A leucine lying between glutamates on one helix is the landmark of this site on 5-carboxymethyl-2-hydroxymuconate isomerase, from Gammaproteobacteria incertae sedis. The binder is a nanobody, numbered sequentially along its chain rather than by an antibody scheme. Every structure and binding effect here is computed, not measured.

Target sequence: MPHLIVEYASDALTAEQIESLLNVVHTAAAATALFDQSHIRVRAIPVEHYLVGGERKPFLHVRCHIHAGRTPEQKGLLSETVLVAVRDEGLPVAVVTVEVVDMDRSSYAKHSH

Starting nanobody: QVQLVESGGGLVQAGGSLRLSCAASGYTFGIRFQGWYRQAPGKERELVAGIYVASGDTYYADSVKGRFTISRDNAKNTVYLQMNSLKPEDTAVYYCAALAGRGIAKIYWGQGTQVTVSS

The two are predicted to dock like this:
Amino acid sequence: MPHLIVEYASDALTAEQIESLLNVVHTAAAATALFDQSHIRVRAIPVEHYLVGGERKPFLHVRCHIHAGRTPEQKGLLSETVLVAVRDEGLPVAVVTVEVVDMDRSSYAKHSH
Amino acid sequence: QVQLVESGGGLVQAGGSLRLSCAASGYTFGIRFQGWYRQAPGKERELVAGIYVASGDTYYADSVKGRFTISRDNAKNTVYLQMNSLKPEDTAVYYCAALAGRGIAKIYWGQGTQVTVSS
Repeated sequence: MPHLIVEYASDALTAEQIESLLNVVHTAAAATALFDQSHIRVRAIPVEHYLVGGERKPFLHVRCHIHAGRTPEQKGLLSETVLVAVRDEGLPVAVVTVEVVDMDRSSYAKHSH
Repeated sequence: QVQLVESGGGLVQAGGSLRLSCAASGYTFGIRFQGWYRQAPGKERELVAGIYVASGDTYYADSVKGRFTISRDNAKNTVYLQMNSLKPEDTAVYYCAALAGRGIAKIYWGQGTQVTVSS
């Protein structure tokens, strides 16, 4: 079960670009075969106040929260696959970054209908 | 549109080798990642090996490291999977896939090729 959270410079991207980006991130994560596709959760958070290198440069960052226990190679697969897919959208941002964050399995709770 | 055609599957004895090929055709400009996946009866499909088109970096599932090698002919948009030291556990339908990112991201799948490893 991954949570993939896109934080982005709110004044740099249109709603249409964000909707497309959600699909791009979902599909990239699915391509790794690390997850059940129905468990992949993607969302975007607009950021109004930001600096990159001390300047107001548009950015985009994807935080991939996953259950702990994946190998460094598997985490690298996830971050690189997402990075390549997002970068290739050609978005008007100065920098794109992706990180993978381990979550503690024993403290994660879920309810589904 | 991207079309993927796998070849090279078959029946082989344990300890043997096979080489799978996957030729991509059509609009291949947008391909970012190509991979080999496998699905045994009653199991979920798993990524076995992958290659990133731009960097050439590779990925291998732990179960195949040291035995399988993925490579890509960039001019032909063709990926290969050299499978050595095959085990009965490697028996599956092997699928080639390509991740394309232009416009709406999409995964294109081949029809699959059977690999059977007898003991």

The starting design is the first running best, and each mutant is made from the running best of the moment. Edited residues always belong to the binder.

## Gln34 and Arg102

Is predicted binding up, down or flat after Gln34 to Met and Arg102 to Lys? Down. Gln34 in CDR1 has no steady contact, and Arg102 in CDR3 only grazes the target's Glu89. The mutant cannot be placed reliably, and these sparse contacts do not explain the loss.

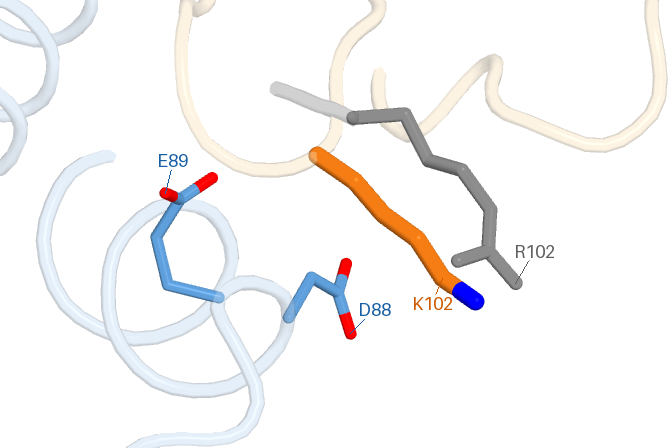
Arg102 to Lys, laid onto the earlier pose near the target's Asp88 and Glu89, with the old side chain gray, the new one orange and target residues blue. In every panel, a dashed line is a polar contact in that particular model; only those that persist from model to model count as bonds in the text.

## Gly103

Which way does predicted binding move with Gly103 to Arg? Downward. This CDR3 glycine brushes the target's Ser20, Val24 and Glu89. Arginine might seem a good partner for the glutamate, but no dependable pose emerges. The loop may need glycine's small size or flexibility.

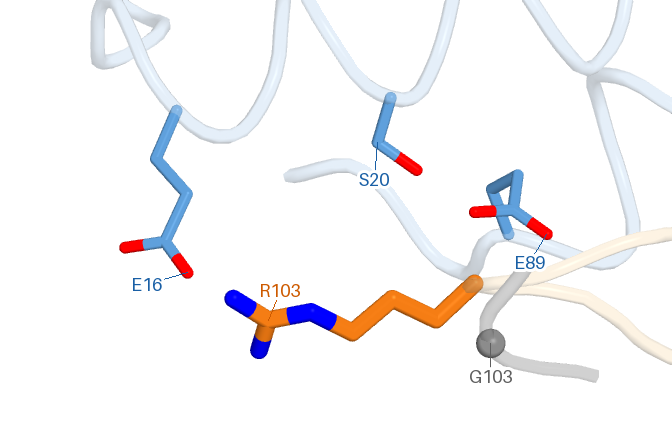
Gly103 to Arg, laid onto the earlier pose near the target's Glu16, Ser20 and Glu89.

## Arg32 and Lys106

Say we introduce Arg32 to Lys and Lys106 to Glu: gain, loss or no real change? A large predicted loss. Arg32 in CDR1 forms a salt bridge with the target's Asp88, while Lys106 in CDR3 skims its Thr27. The mutant's pose is uncertain, and neither edit can be blamed individually.

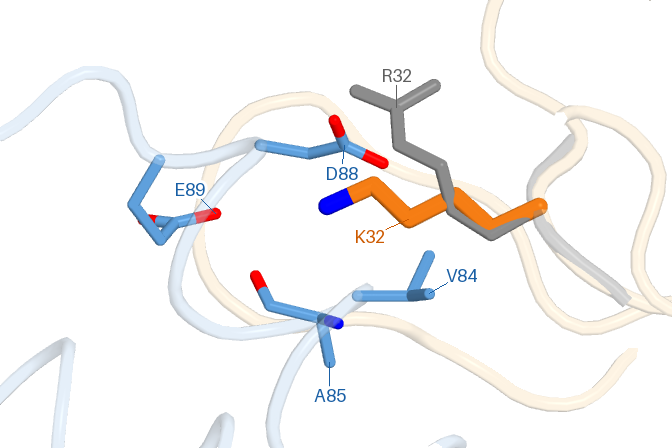
Arg32 to Lys, laid onto the earlier pose beside the target's Val84, Ala85, Asp88 and Glu89.

## Ala54 and Ala105

Does a mutant with Ala54 to Ser and Ala105 to Leu gain or lose predicted affinity? It gains a great deal, and both edits are carried forward in the new running best.

In CDR2, Ser54 hydrogen-bonds to the target's Arg87, which alanine hardly reaches. In CDR3, Leu105 keeps alanine's packing on the target's Val24 and Thr27 and its backbone hydrogen bond to Asn23, and adds another to Thr27. Elsewhere, the binder's Arg32 bonds to the backbone of the target's Ala85, and its Leu99 packs on the target's Ala31. Fuller nonpolar packing and the new polar contacts could both help, so the edits share the credit.

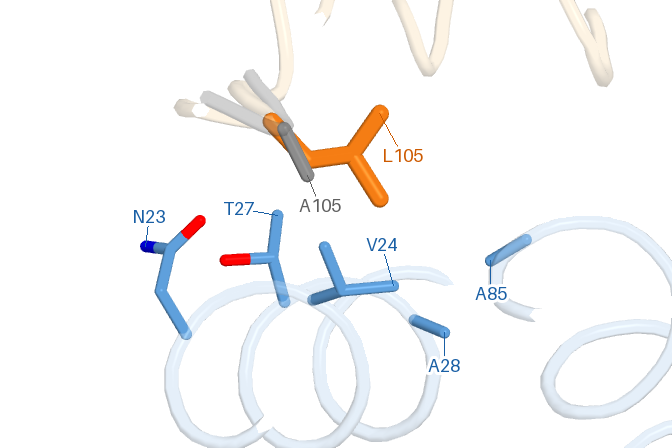
Ala105 to Leu among the target's Asn23, Val24, Thr27, Ala28 and Ala85.

## Gly103

What is the verdict on Gly103 to Gln? Strongly unfavourable, with much weaker predicted binding. The glycine backbone now hydrogen-bonds to the target's Ser20, and the mutant has no trustworthy pose. Since charged and neutral replacements both lose, size or backbone shape is a likelier cause than charge.

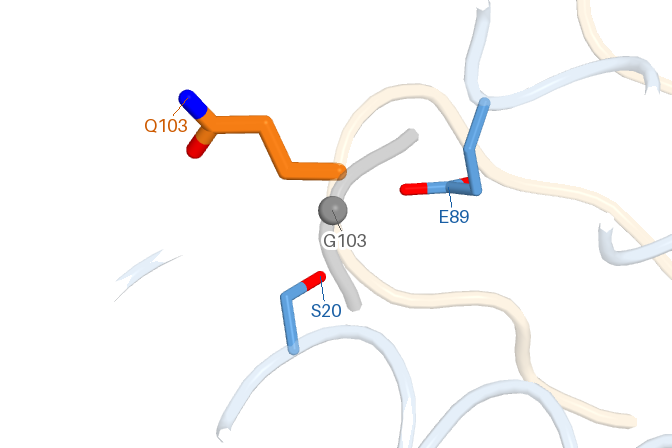
Gly103 to Gln, laid onto the earlier pose near the target's Ser20 and Glu89.

## Arg32

How does Arg32 to Tyr rank against the running best in predicted binding? About level, so it is not kept. Arginine here bonds to the backbone of the target's Ala85, packs on Ala85 and Asp88, and forms a salt bridge with Glu89. Tyrosine retains only the Asp88 packing, and the binder's Ser54 lets go of the target's Arg87. These polar links appear dispensable, perhaps because water competes for them.

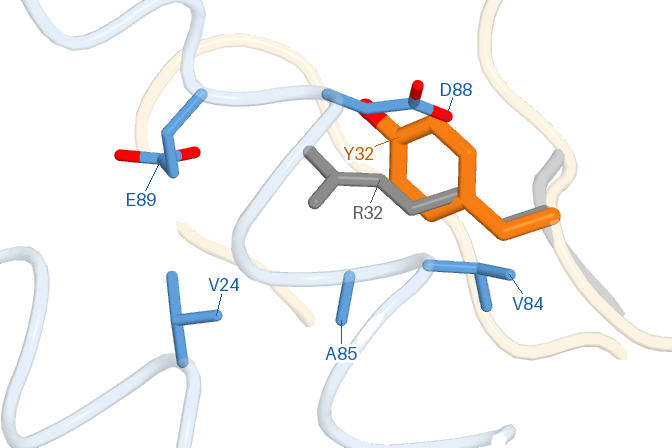
Arg32 to Tyr beside the target's Val84, Ala85, Asp88 and Glu89.

## Leu99

Up, down or flat: where is predicted binding after Leu99 to Phe? Far down. This CDR3 leucine rests on the target's Thr27, Ala28 and Ala31, whose short side chains let it approach the helix closely. The mutant finds no reliable placement, suggesting that a rigid ring is too bulky here.

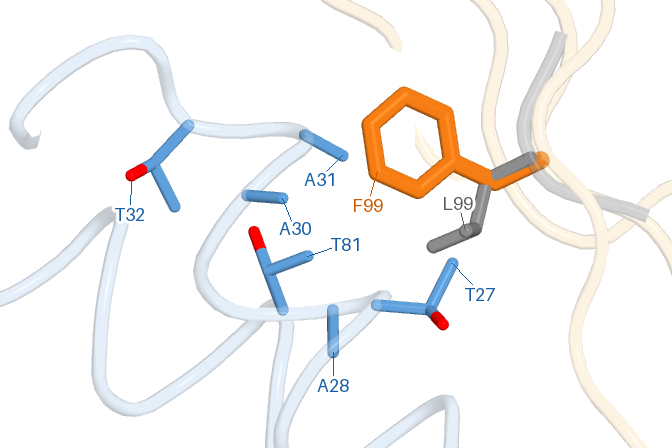
Leu99 to Phe, laid onto the earlier pose by the target's Thr27, Ala28 and Ala31.

## Lys106

In which direction does Lys106 to Arg shift predicted binding? Neither, and lysine stays. Both side chains only graze the target's Thr27, so exchanging one positive group for another probably matters little at this fringe.

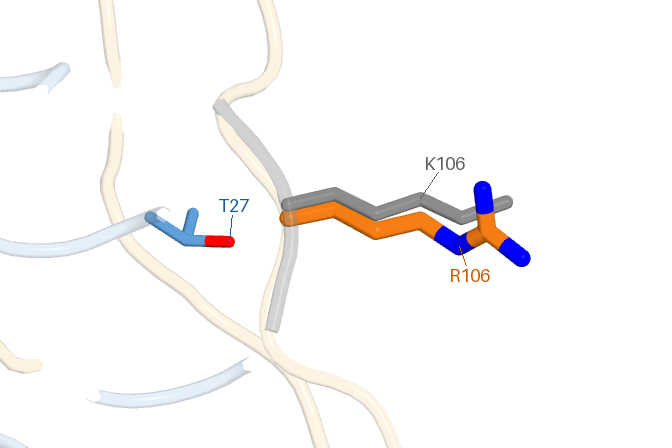
Lys106 to Arg near the target's Thr27.

## Leu105

Suppose we make Leu105 to Phe: is a gain or a loss expected? A large loss. Leucine packs on the target's Val24 and Thr27 while its backbone bonds to Asn23 and Thr27. Phenylalanine leaves the pose unresolved. Its broad ring may not fit with the backbone held so close to the helix.

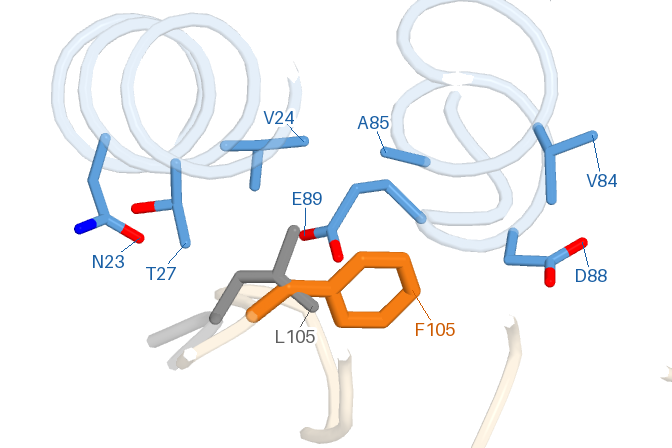
Leu105 to Phe, laid onto the earlier pose near the target's Asn23, Val24, Thr27 and Ala85.

## Asp57 and Ile104

Is affinity gained or lost with Asp57 to Tyr and Ile104 to Val? Much is lost, by prediction. Asp57 in CDR2 sits near the like charge of the target's Glu80. Tyrosine removes that repulsion and packs on the target's Val84, while either residue at CDR3 position 104 just brushes its Asn23.

Although the binder's Asp62 gains contact with the target's Glu73, the binder's Phe33 packing and Tyr52 hydrogen bond are lost from the target's Leu77, and the Ser54 bond from its Arg87. These wider losses may outweigh the local relief, though the responsible edit is unknown.

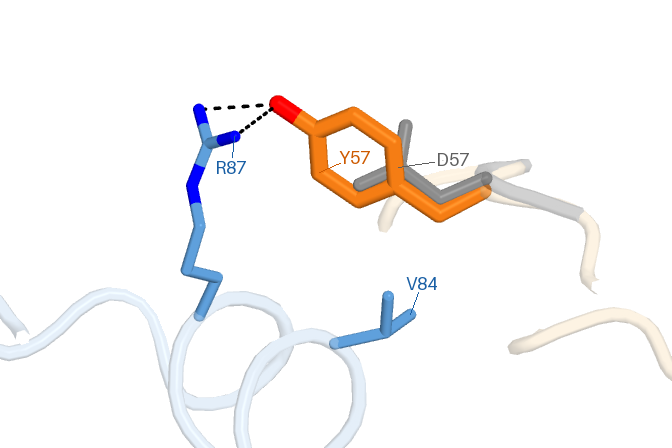
Asp57 to Tyr near the target's Val84 and Arg87, with the old binder laid onto the new pose.

## Phe33 and Tyr52

What is the verdict on Phe33 to Met with Tyr52 to Arg? Very unfavourable for predicted binding. Phe33 in CDR1 packs on the target's Leu77. Tyr52 in CDR2 lies across the target's Glu80, Thr81 and Val84, hydrogen-bonding to Thr81 and the Leu77 backbone. No credible pose remains. Replacing both rings with flexible chains may loosen this patch, but their effects cannot be separated.

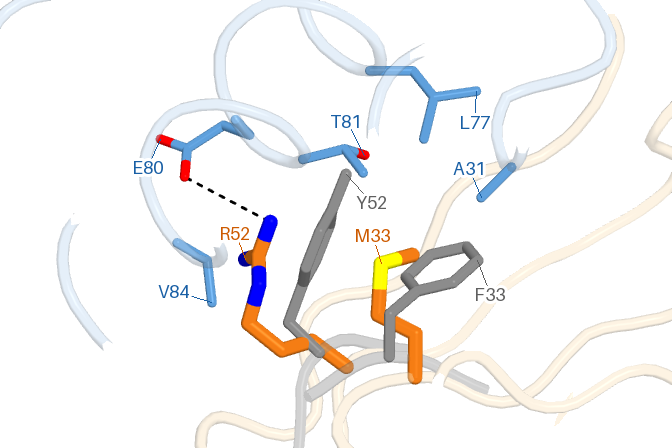
Tyr52 to Arg and Phe33 to Met beside the target's Leu77, Glu80, Thr81 and Val84.

## Phe33 and Leu105

Where does Phe33 to Tyr with Leu105 to Ile rank in predicted binding? Far below the running best. Ile105 reproduces leucine's contacts, but Tyr33 loses steady touch with the target. The binder's Tyr52 also loses its bond to the target's Leu77, and its Leu99 comes off the target's Ala31. Suspicion falls on the added hydroxyl, which may suit a nonpolar contact poorly, though this pair cannot establish that.

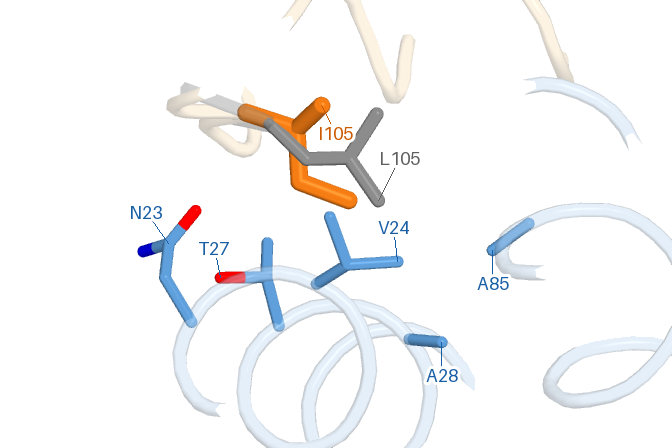
Leu105 to Ile among the target's Asn23, Val24, Thr27, Ala28 and Ala85.

## Arg32

Is predicted binding up, down or flat after Arg32 to Lys alone? Up, and Lys32 is carried forward in the new running best. Lysine gives up arginine's bond to the target's Ala85 backbone, moves the salt bridge from Glu89 to Asp88, and packs on Val84 as well as Ala85 and Asp88.

The binder's Tyr52 gains a bond to the target's Thr81 backbone, and its Leu105 reaches the target's Ala28. Its Tyr37 loses packing on the target's Ala31, and its Ser54 loses the Arg87 bond. The slimmer side chain may seat the interface better overall. The earlier loss with this edit came alongside Glu106 and before Ser54 and Leu105, so context evidently matters.

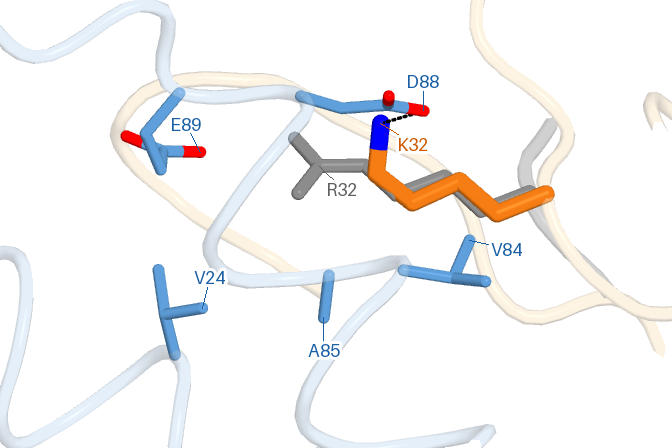
Arg32 to Lys beside the target's Val84, Ala85, Asp88 and Glu89.

## Leu105

Which way does predicted binding go with Leu105 to Ile alone? It holds steady, and leucine stays. Isoleucine keeps the packing on the target's Val24 and Thr27 and the bond to Asn23, but drops the Thr27 bond and Ala28 contact. Either aliphatic shape seems acceptable, which points further toward Tyr33 as the trouble in the earlier pair.

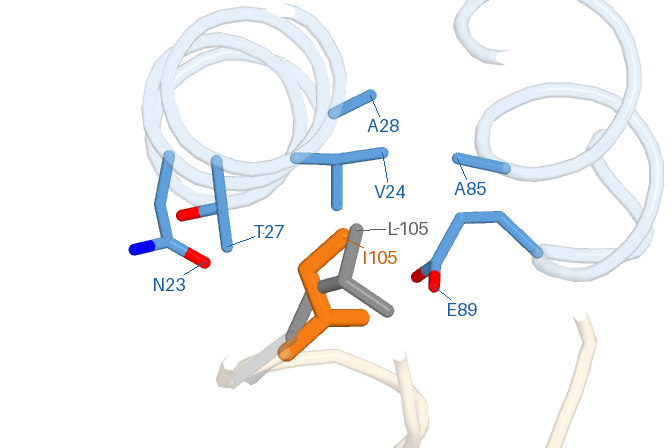
Leu105 to Ile near the target's Asn23, Val24, Thr27 and Ala28.

## Tyr52

Say we put in Tyr52 to Ile: gain, loss or no real change? No real predicted change, so tyrosine remains. Isoleucine forfeits the hydrogen bonds to the target's Leu77 and Thr81 but packs on Glu80, Thr81 and Val84. The binder's Ser54 and Ser55 bond to the target's Arg87 and Glu80 respectively, while its Lys32 loses packing on the target's Val84 and Asp88. The gains and losses appear to balance.

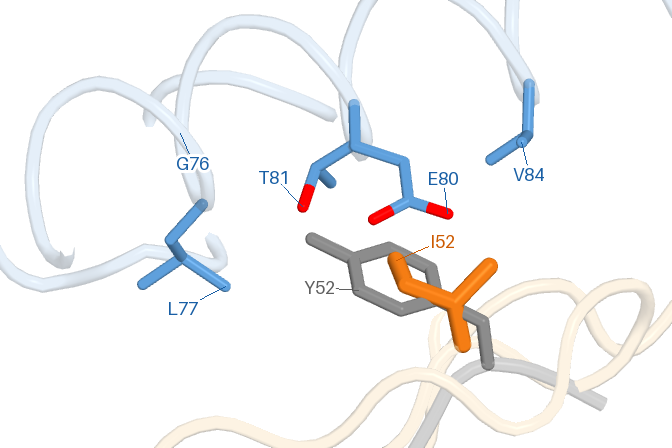
Tyr52 to Ile beside the target's Leu77, Glu80, Thr81 and Val84.

## Phe33

Does Phe33 to Ile gain or lose predicted affinity? It loses heavily. The ring that packs on the target's Leu77 is gone, and the mutant cannot be positioned with confidence. Being nonpolar seems insufficient here; phenylalanine's reach and flat shape probably matter too.

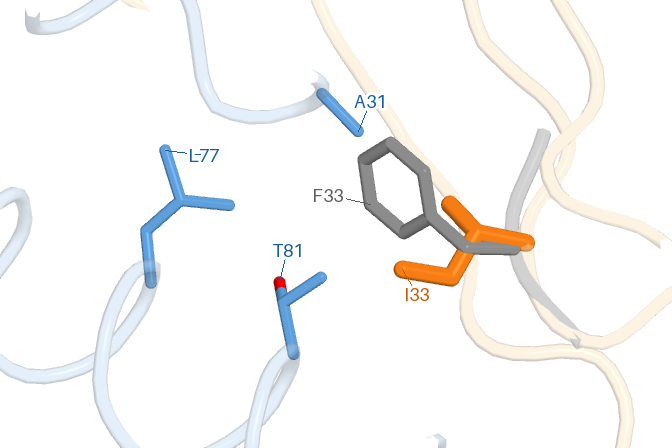
Phe33 to Ile, laid onto the earlier pose near the target's Ala31, Leu77 and Thr81.

## Lys32 and Lys106

And the verdict on Lys32 to Leu with Lys106 to Glu? Neutral in predicted binding, and neither is kept. Leu32 still packs on the target's Val84, Ala85 and Asp88 without a salt bridge, and Glu106 skims its Thr27 as lysine does. The binder's Gly103 loses a backbone bond to the target's Glu89, and its Leu105 loses the Thr27 bond and Ala28 packing. Packing may count as much as charge at position 32, although the edits could offset each other.

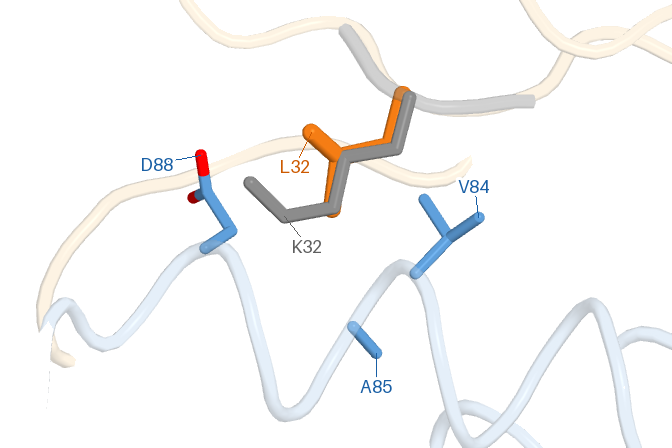
Lys32 to Leu against the target's Val84, Ala85 and Asp88.

## Tyr59 and Leu105

How should Tyr59 to Phe with Leu105 to Tyr be ranked for predicted binding? Far below the running best. Tyr59 in CDR2 packs on the target's Glu73 and Leu77, whereas Phe59 only brushes Glu80. Tyr105 keeps the backbone bonds and adds packing on the target's Asn23 and a hydrogen bond to Glu89, but leaves Ala28.

The binder's Asp62 gains the target's Glu73, yet its Lys32 comes off the target's Val84 and Ala85, and its Phe33 off Leu77. A ring at position 105 may displace the binder, consistent with the phenylalanine result, but the edit at 59 could also contribute.

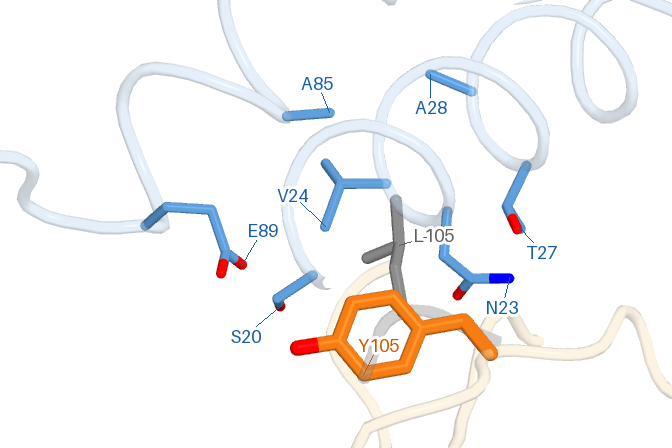
Leu105 to Tyr among the target's Asn23, Val24, Thr27, Ala28 and Glu89.

## The overall best

The best design carries Arg32 to Lys, Ala54 to Ser and Ala105 to Leu. Its modelled interface is confident, and its predicted binding is far better than the starting design's.

Final nanobody: QVQLVESGGGLVQAGGSLRLSCAASGYTFGIKFQGWYRQAPGKERELVAGIYVSSGDTYYADSVKGRFTISRDNAKNTVYLQMNSLKPEDTAVYYCAALAGRGILKIYWGQGTQVTVSS

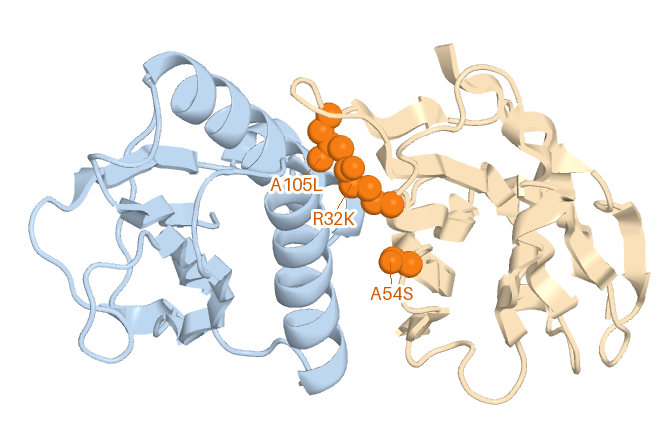
The final complex, with the target pale blue, the binder pale orange and side chains that differ from the start as orange spheres.

## What this target wants

The predictions favor close, nonpolar packing from CDR3. The binder's Leu99, Leu105 and Ile107 cover the target's helix from Val24 to Ala31, with leucine or isoleucine acceptable at 105. Glycine is preferred at 103, where the backbone bonds to the target's Ser20 and Glu89.

Around the target's Leu77, they favor phenylalanine at binder position 33, with Tyr59 and framework Leu47 alongside, and tyrosine or isoleucine at 52 over the target's Glu80 and Thr81. Lysine at 32 offers packing and a salt bridge to the target's Asp88, though that charge does not appear essential. The untested framework residues Tyr37 and Lys65 add a hydrogen bond to the target's Ala31 backbone and a salt bridge to its Glu73. Ser54's own contribution is unresolved, and position 106 contacts little.

The predictions argue against aromatic rings at 99 and 105, long side chains at 103, replacing Phe33, and any new local contact that costs the binder its hold on the target's Leu77.